User: The target is methylated-DNA--[protein]-cysteine S-methyltransferase, or a domain of it: MNNLRNKVLKLTSGIPKGNITTYKILAEKLGTKAYRAVGTALKNNPTPIIIPCHRVVKSNGELGEFSSKVYKKEDLLREEGIEIKNNRIVDFKEKLYRF

The starting binder is this nanobody: EVQLVESGGGVVQPGGSLRLSCAASGFTFSDSFMSWVRQAPGKGPEWVSSIMEDGEFKLYADSVKGRFTISRDNSKNTLYLQMNSLRPEDTALYYCARDFKQLLRLLKGYSSQGTLVTVSS

Computed backbone of the complex, before any changes:
């Protein structure tokens, strides 16, 4: 597994502050249709914040899950200037980052 | 008992090099994400670098990128930090951390012995 996890985390480390991407975009960039495996790789991120897995959300703009018990995903995103309403990214298309 | 022992610090002139070591015991080193944190005199702790368990994925703070190289030897349970082109602002106590919980403790100021690096003319 570690090969896929490290590839996912490496791409994730490149998502700029104030932007988000999606599980689907990550999978497509890696040339895989294993969307669930990409999500699992992000849940197994050993260093949240440093590798910003909180910046990865669902294609419909919903936040999705987050691996940390110390931090809340919405709080981290709000600190970066990303607004969230009803568990969805406000101005989702405007914040979207493609590799 | 989990133990991390930092060594290799010393006094060097600007532009010099040092190689720090972190000897690990009491856990499965090859399964652990590892990090370096430093704390300069009168300043808060600063994350420096991290390396994944297989040694392939490495991360660096902008302040050290291009000058420092993190590495590990899983057969020796040892983490390394090669520090080149040292500057006076690199003067600090340097600590290693075995996981995210320990990294957060160091970043909150819950430090251990560390190894002292002094860069001075």
């Amino acid at each position: 597994m570690n090969n896929l996890r490290n590839k996912v985390l490496k791409l994730t480390s490149g998502i700029p502050k104030g932007n988000i991407t999606t599980y689907k975009i990550l999978a497509e960039k890696l040339g895989t249709k294993a969307y669930r495996a990409v999500g699992t790789a992000l849940k197994n991120n050993p260093t949240p914040i440093i590798i910003p897995c909180h910046r990865v959300v669902k294609s419909n703009g919903e936040l999705g899950e987050f691996s940390s018990k110390v931090y809340k995903k919405e709080d981290l995103l709000r600190e970066e200037g990303i607004e969230i309403k009803n568990n969805r990214i406000v101005d989702f298309k405007e914040k979207l980052y493609r590799f | 008992e989990v133990q991390l022992v930092e060594s290799g610090g010393g006094v060097v002139q600007p532009g010099g090099s040092l190689r720090l070591s972190c000897a690990a015991s009491g856990f499965t080193f090859s399964d652990s994400f590892m990090s370096w944190v430093r704390q300069a005199p009168g300043k808060g702790p600063e994350w420096v670098s991290s390396i994944m368990e297989d040694g392939e994925f490495k991360l660096y703070a902008d302040s050290v990128k291009g000058r420092f190289t993190i590495s590990r030897d899983n057969s020796k349970n040892t983490l390394y930090l090669q520090m080149n082109s040292l500057r006076p602002e690199d003067t600090a106590l340097y600590y290693c951390a075995r996981d995210f919980k320990q990294l957060l403790r160091l970043l909150k100021g819950y430090s251990s012995q560390g190894t002292l690096v002094t860069v001075s003319s």

Where do they meet?

Reply: The target site combines a helical face, carrying Arg5, Asn6, Leu9, Lys10 and Ser13, with a largely nonpolar loop from Pro46 to Ile51 and the loop residues Val70 and Tyr71. Numbering is sequential along each chain, with no antibody scheme. No binder here has been made or tested, so structures and binding effects alike are predictions.

The binder rests Phe33, Trp47, Met52, Leu59 and Phe100 on the nonpolar loop, while its Phe57 spans loop and helix. Binder Glu53 forms a salt bridge with target Arg5, and binder Asp54 hydrogen-bonds to target Asn6.

User: I only have budget for mutants that improve binding. Does p.Leu104Trp qualify?

Reply: It doesn't; predicted binding is flat. Binder Leu104 only grazes target Tyr71, whereas the larger tryptophan lies against target Val70. That contact brings no evident gain, so leucine stays.

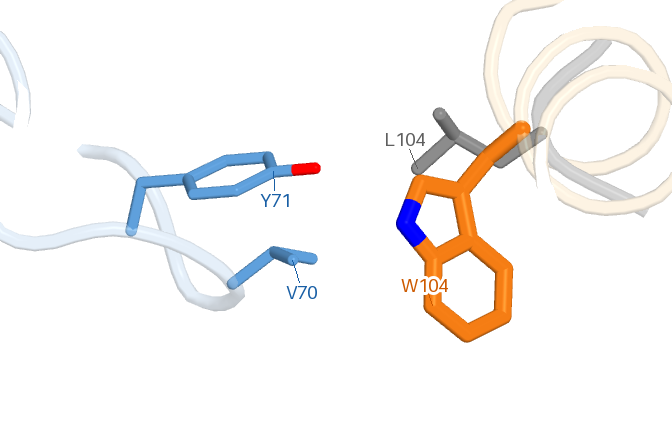
The p.Leu104Trp swap, with the old side chain in gray, the new one in orange, and target Val70 and Tyr71 in blue. Here and below, any dashes link polar atoms that lie close in one sampled model; the discussion ignores those that don't recur across predictions.

User: Is the binder improved by p.Phe57Asp?

Reply: It appears not; predicted binding worsens sharply. Binder Phe57 lies against target Leu9, Lys10 and Ile51, and with aspartate the binder cannot be placed reliably. A short, charged group is probably a poor substitute for a ring covering nonpolar surface, even with a lysine nearby.

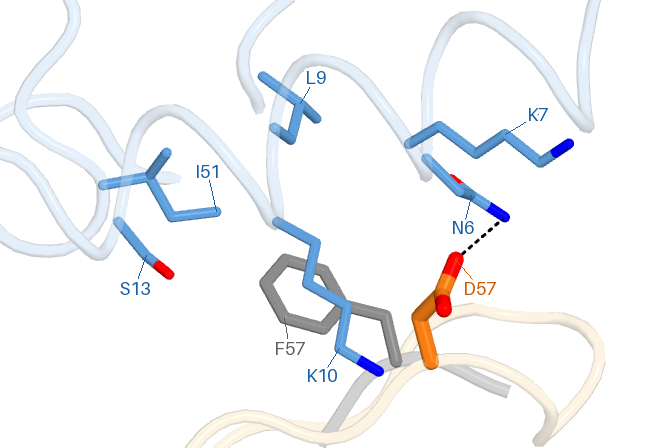
The p.Phe57Asp swap beside target Leu9, Lys10, Ser13 and Ile51.

User: Might p.Glu53Arg be expected to bind the target more poorly?

Reply: Yes, poorer binding is expected. Binder Glu53 pairs with target Arg5, and the arginine mutant has no dependable docked position. Reversing the charge plausibly turns an attraction into a repulsion.

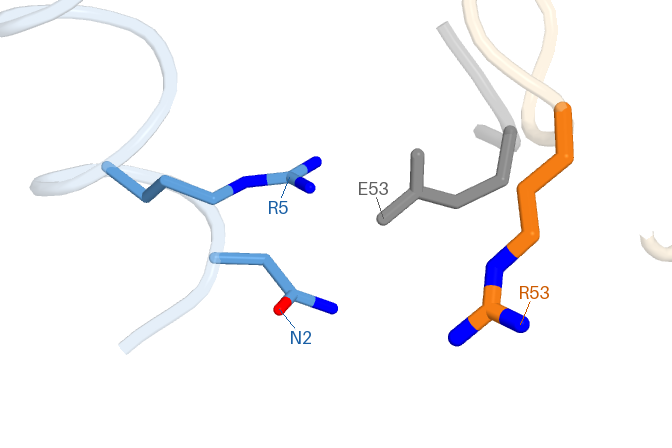
The p.Glu53Arg swap with target Asn2 and Arg5.

User: Does p.Phe100Leu strengthen or weaken the complex?

Reply: It is predicted to do neither. Binder Phe100 contacts target Thr47 and Pro48, while leucine keeps only Thr47. The binder also shifts: its Met52 moves from target Pro46 to Asn6 and Leu9, and its Phe57 leaves target Ile51. The gains and losses may cancel, and the swap is not kept.

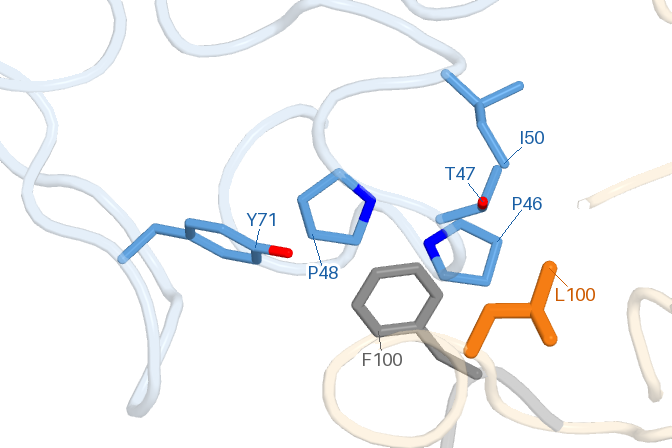
The p.Phe100Leu swap near target Thr47, Pro48 and Ile50.

User: Does binding get worse or better with p.Phe33Pro?

Reply: Worse, by prediction. Binder Phe33 sits on target Pro46 and Thr47, and the proline mutant yields no trustworthy arrangement of the complex. Proline both removes the aromatic ring and constrains the backbone, and either could be responsible.

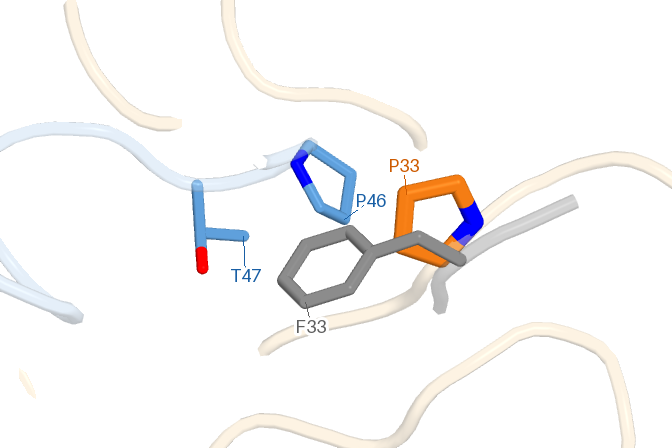
The p.Phe33Pro swap beside target Pro46 and Thr47.

User: Does p.Met52Leu earn a place in my budget?

Reply: It doesn't; computed binding is about level. Binder Met52 rests on target Pro46, whereas leucine merely brushes target Arg5, Asn6, Leu9 and Pro46. The exchange of similarly sized nonpolar groups seems tolerated, but methionine stays.

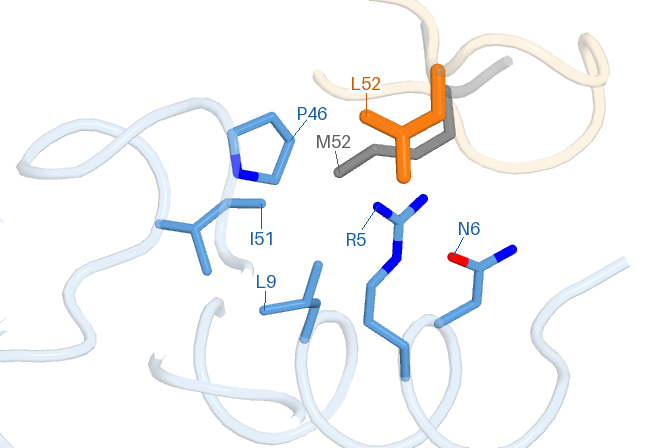
The p.Met52Leu swap among target Arg5, Asn6, Leu9 and Pro46.

User: Is the binder improved by p.Leu59Gly?

Reply: It appears not; binding is predicted to be far worse. Binder Leu59 leans on target Ile51, and with glycine the binder's placement becomes uncertain. Removing the side chain likely costs hydrophobic contact and may also loosen the binder's backbone.

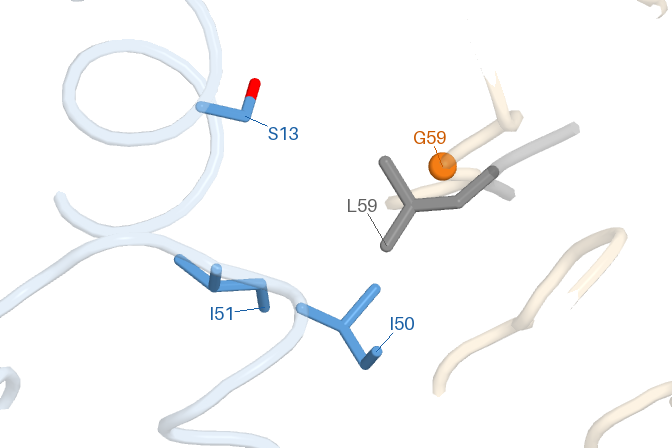
The p.Leu59Gly swap with target Ser13, Ile50 and Ile51.

User: Might p.Leu103His bind more poorly?

Reply: No; predicted binding is similar. Binder Leu103 skims target Ile50, while histidine settles against target Tyr71 as the binder moves. Binder Phe33 gains target Ile51, and binder Met52 trades target Pro46 for Asn6 and Leu9. However, binder Asp54 loses its hydrogen bond to target Asn6, and binder Phe57 leaves target Leu9. The starting design remains the best so far.

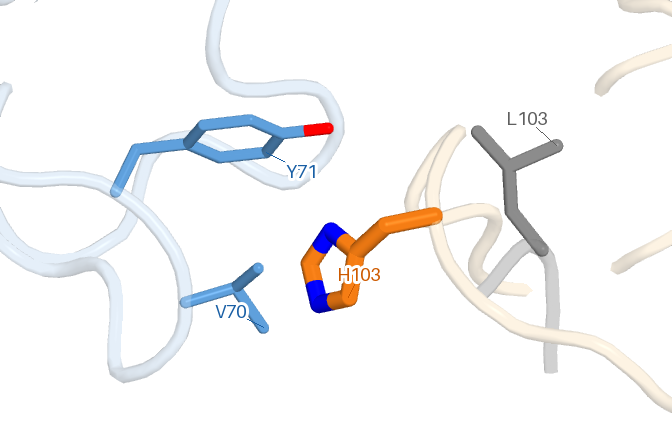
The p.Leu103His swap near target Val70 and Tyr71, with the old binder laid onto the new pose.

User: Does p.Met52Ser strengthen or weaken the complex?

Reply: Neither, as modelled. Binder Met52's contact with target Pro46 gives way to serine's faint touch on target Arg5 and Asn6, and binder Asp54 stops hydrogen-bonding to Asn6. This suggests that neither the methionine nor that bond contributes much in the starting design. The swap is set aside.

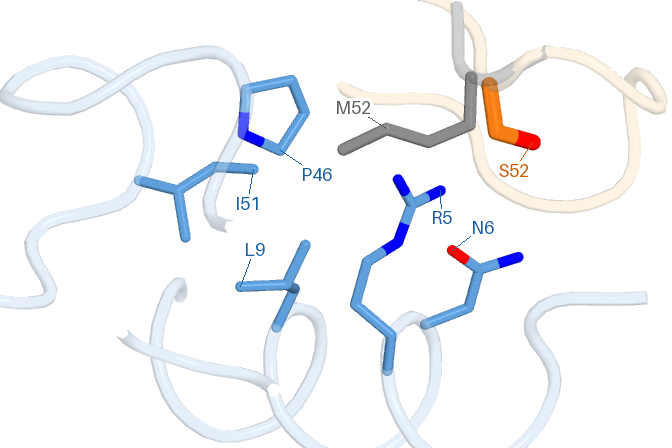
The p.Met52Ser swap among target Arg5, Asn6, Leu9 and Pro46.

User: Does binding get worse or better with p.Ser50Leu?

Reply: Better, according to the prediction. Binder Ser50 has no lasting contact with the target, but leucine reaches target Thr47, plausibly filling space beside the nonpolar loop. Binder Met52 moves from target Pro46 to Asn6, and binder Leu59 gains target Ser13. Binder Asp54 loses its hydrogen bond to target Asn6, and binder Phe100 leaves target Thr47. This mutant becomes the best design so far.

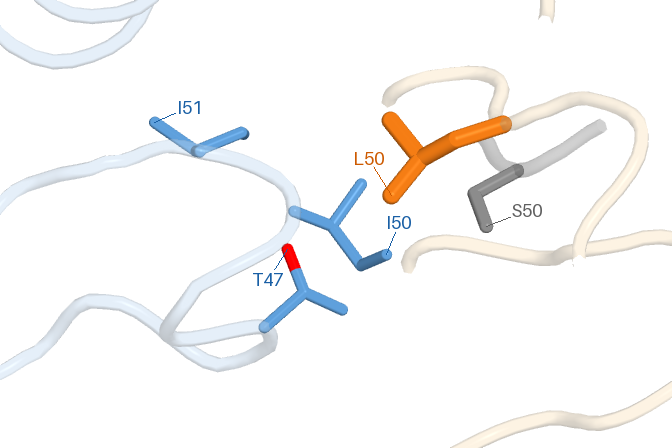
The p.Ser50Leu swap beside target Thr47, Ile50 and Ile51.

User: On top of that, does p.Gln102Leu qualify for my budget?

Reply: It doesn't; expected binding is flat. Neither side chain at binder position 102 touches the target consistently, although binder Phe100 slides from target Pro48 to Ile50. The added hydrophobic group apparently has nothing to cover, so glutamine stays.

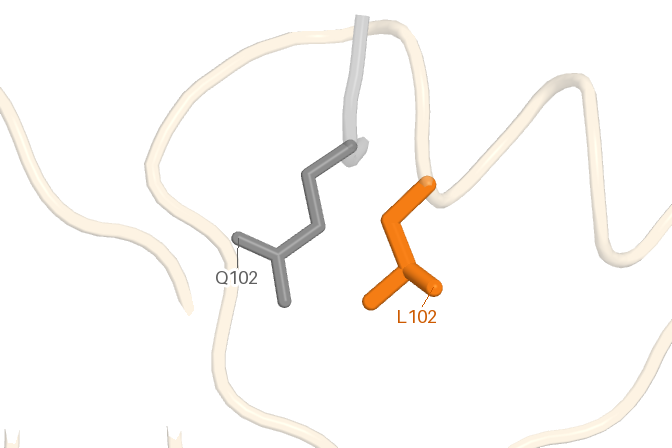
The p.Gln102Leu swap, with no target residue close enough to draw.

User: Is the binder improved by p.Met52Gln?

Reply: It appears not; modelled binding worsens. In the best design so far, binder Met52 lies along target Asn6, Leu9 and Lys10. Glutamine replaces that packing with a hydrogen bond to Asn6, and binder Phe100 regains target Thr47. Nonpolar contact with the helix may be worth more than the new bond. Serine is tolerated in the starting design, but there the methionine has no such packing to lose.

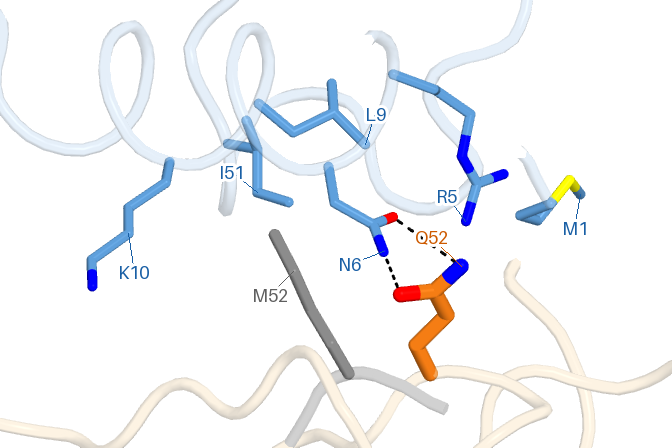
The p.Met52Gln swap facing target Asn6, Leu9 and Lys10.

User: Might p.Ser32His be expected to bind more poorly?

Reply: No; it is predicted to bind better. Neither serine nor histidine at binder position 32 keeps in touch with the target, so the contacts don't explain the gain. His32 joins Leu50 in the best design so far.

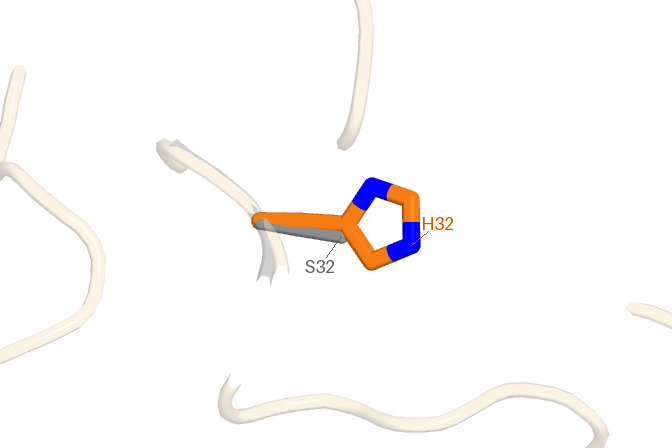
The p.Ser32His swap, with no target residue near enough to show.

User: Does p.Phe33Tyr strengthen or weaken the complex?

Reply: It weakens it, in the prediction. Binder Phe33 now nestles among target Arg5, Leu9, Pro46 and Ile51, and tyrosine keeps all but Arg5. Its hydroxyl may crowd this mostly nonpolar spot or be costly to bury there.

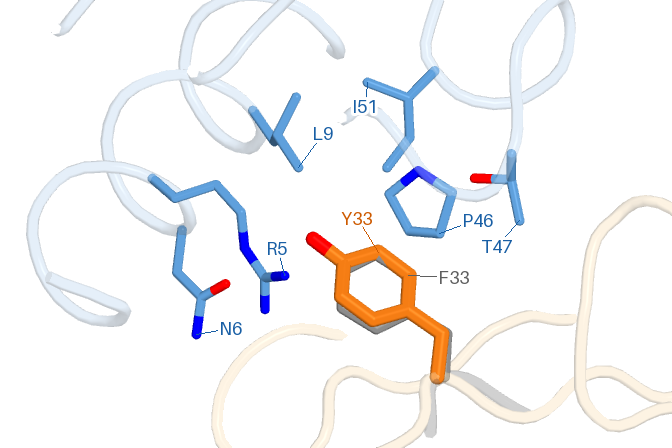
The p.Phe33Tyr swap among target Arg5, Leu9, Pro46 and Ile51.

User: Is binding worse or better with p.Glu56Pro?

Reply: Worse is the expectation. Binder Glu56 lightly touches target Lys10, and proline makes no consistent contact. Binder Phe33 also loses target Ile51, while binder Met52 loses target Leu9 and Lys10. Proline may reshape the binder's loop and disturb that packing, and losing a negative charge near the lysine could contribute.

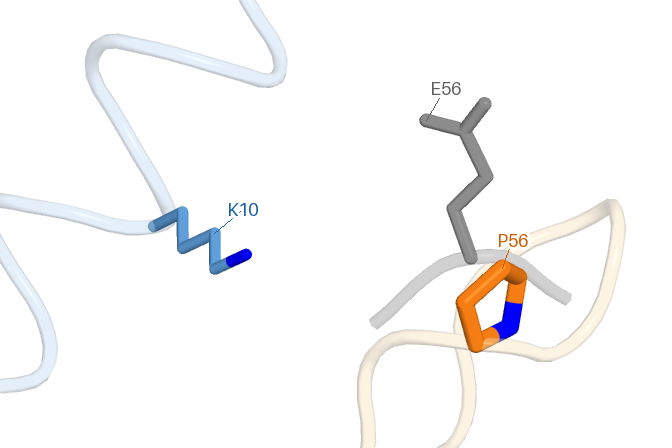
The p.Glu56Pro swap beside target Lys10.

User: Does p.Met52Phe qualify as an improvement worth paying for?

Reply: It qualifies; predicted binding goes up. Binder Met52 contacts target Asn6, Leu9 and Lys10, and phenylalanine keeps Asn6 and Leu9 while exchanging Lys10 for Ile51. The rigid nonpolar ring seems to bridge the target's helix and loop better than a flexible chain does. Phe52 is carried forward in the binder with His32 and Leu50.

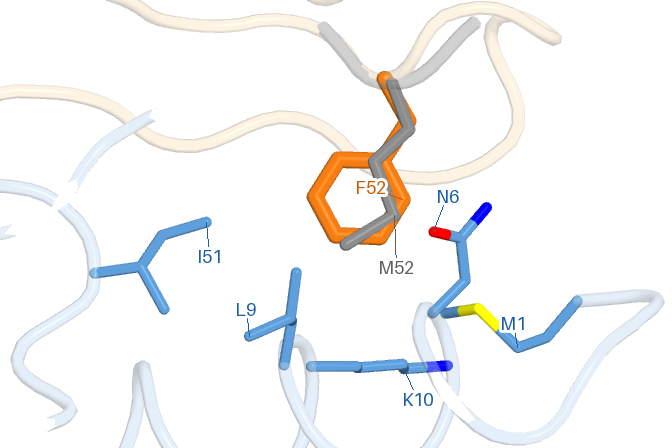
The p.Met52Phe swap among target Asn6, Leu9, Lys10 and Ile51.

User: Is that binder improved by p.Phe33Leu?

Reply: It appears not; computed binding falls steeply. Binder Phe33 reaches target Arg5, Leu9, Pro46 and Ile51, whereas leucine meets only target Pro46 and Thr47. Binder Phe57 also loses target Ser13. Taken with proline and tyrosine, this suggests the position needs a flat, wholly nonpolar aromatic ring, and that hydrophobicity alone is not enough.

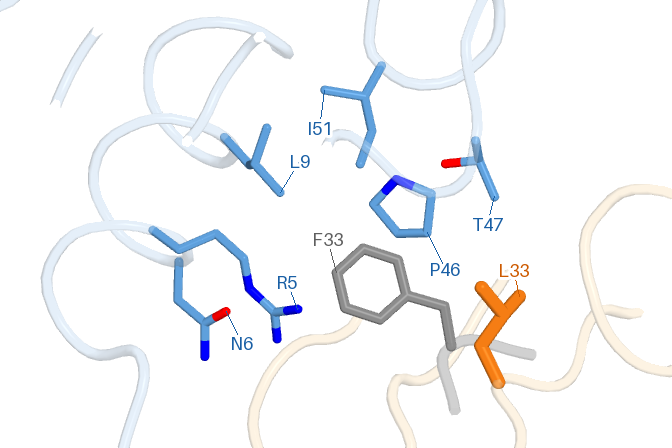
The p.Phe33Leu swap with target Arg5, Leu9, Pro46, Thr47 and Ile51.

User: Might p.Phe57Arg bind more poorly?

Reply: Yes, much poorer binding is expected. Binder Phe57 now rests against target Lys10 and Ser13, and the arginine mutant has no convincing bound position. Repulsion from that lysine may contribute, but aspartate also fares badly here, so loss of the uncharged ring is the likelier shared cause.

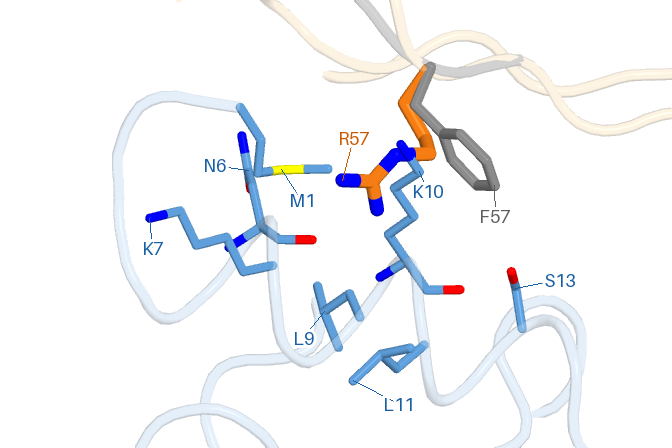
The p.Phe57Arg mutant laid onto the earlier design's pose, near target Leu9, Lys10 and Ser13.

User: Does p.Glu53Gln strengthen or weaken the complex?

Reply: It does neither, by prediction. Binder Glu53 has a salt bridge to target Arg5 and a hydrogen bond to target Asn6, and glutamine keeps only the latter. Binder Phe52 gains target Lys10, binder Asp54 bonds to target Asn6 again, and binder Phe33 leaves target Arg5. The salt bridge thus looks replaceable, and arginine's penalty at this position may come from its charge or bulk. Glutamate stays.

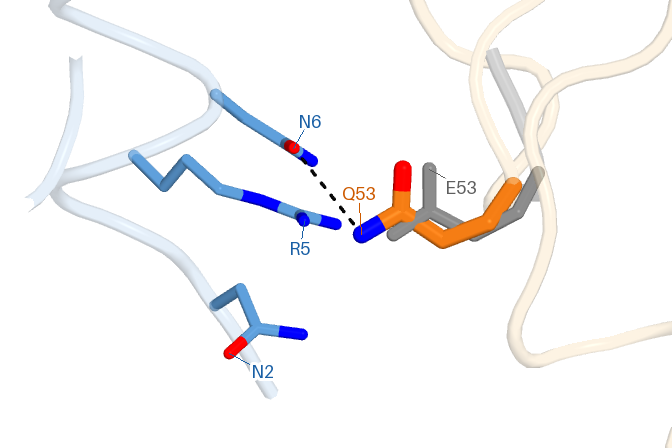
The p.Glu53Gln swap with target Asn2, Arg5 and Asn6.

User: Which design is best overall?

Reply: The one carrying p.Ser32His + p.Ser50Leu + p.Met52Phe: EVQLVESGGGVVQPGGSLRLSCAASGFTFSDHFMSWVRQAPGKGPEWVSLIFEDGEFKLYADSVKGRFTISRDNSKNTLYLQMNSLRPEDTALYYCARDFKQLLRLLKGYSSQGTLVTVSS

It is predicted to bind far better than the starting design, and its interface is modelled with confidence.

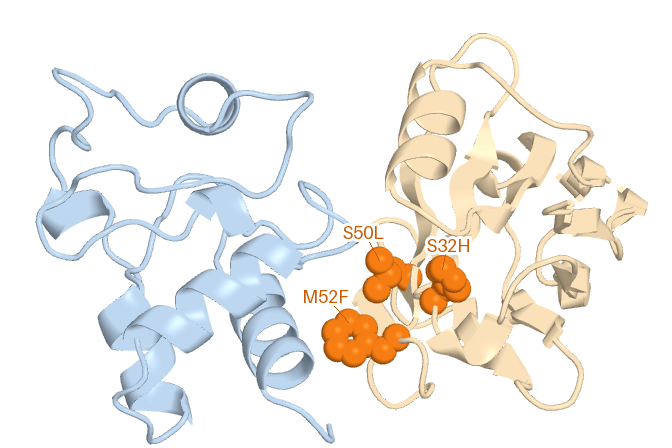
The whole final complex, with the target in pale blue, the binder in pale orange, and the binder's changed side chains His32, Leu50 and Phe52 as orange spheres.

User: What does this target want from a binder?

Reply: The predictions favor nonpolar side chains that fit across the target's helix and the adjoining loop. Binder Phe33 and Phe52 both reach target Leu9 and Ile51, while binder Phe57 covers target Lys10 and Ser13. Leucine suits binder position 50, against target Thr47, and position 59, against target Ser13. At binder position 53, either glutamate or glutamine serves, hydrogen-bonding to target Asn6. Histidine is favored at binder position 32 for reasons the contacts don't reveal.

Binder Trp47, Phe100 and Leu104 complete the interface on target Ile50, Pro48 and Tyr71, respectively. Trp47 is never varied, and the swaps at binder positions 100, 102, 103 and 104 make little predicted difference.

Within the binder, the predictions argue most strongly against a charge at 57, glycine at 59 and leucine at 33. They also disfavor tyrosine at 33, proline at 33 or 56, arginine at 53, and glutamine at 52 once that position lies against the target's helix.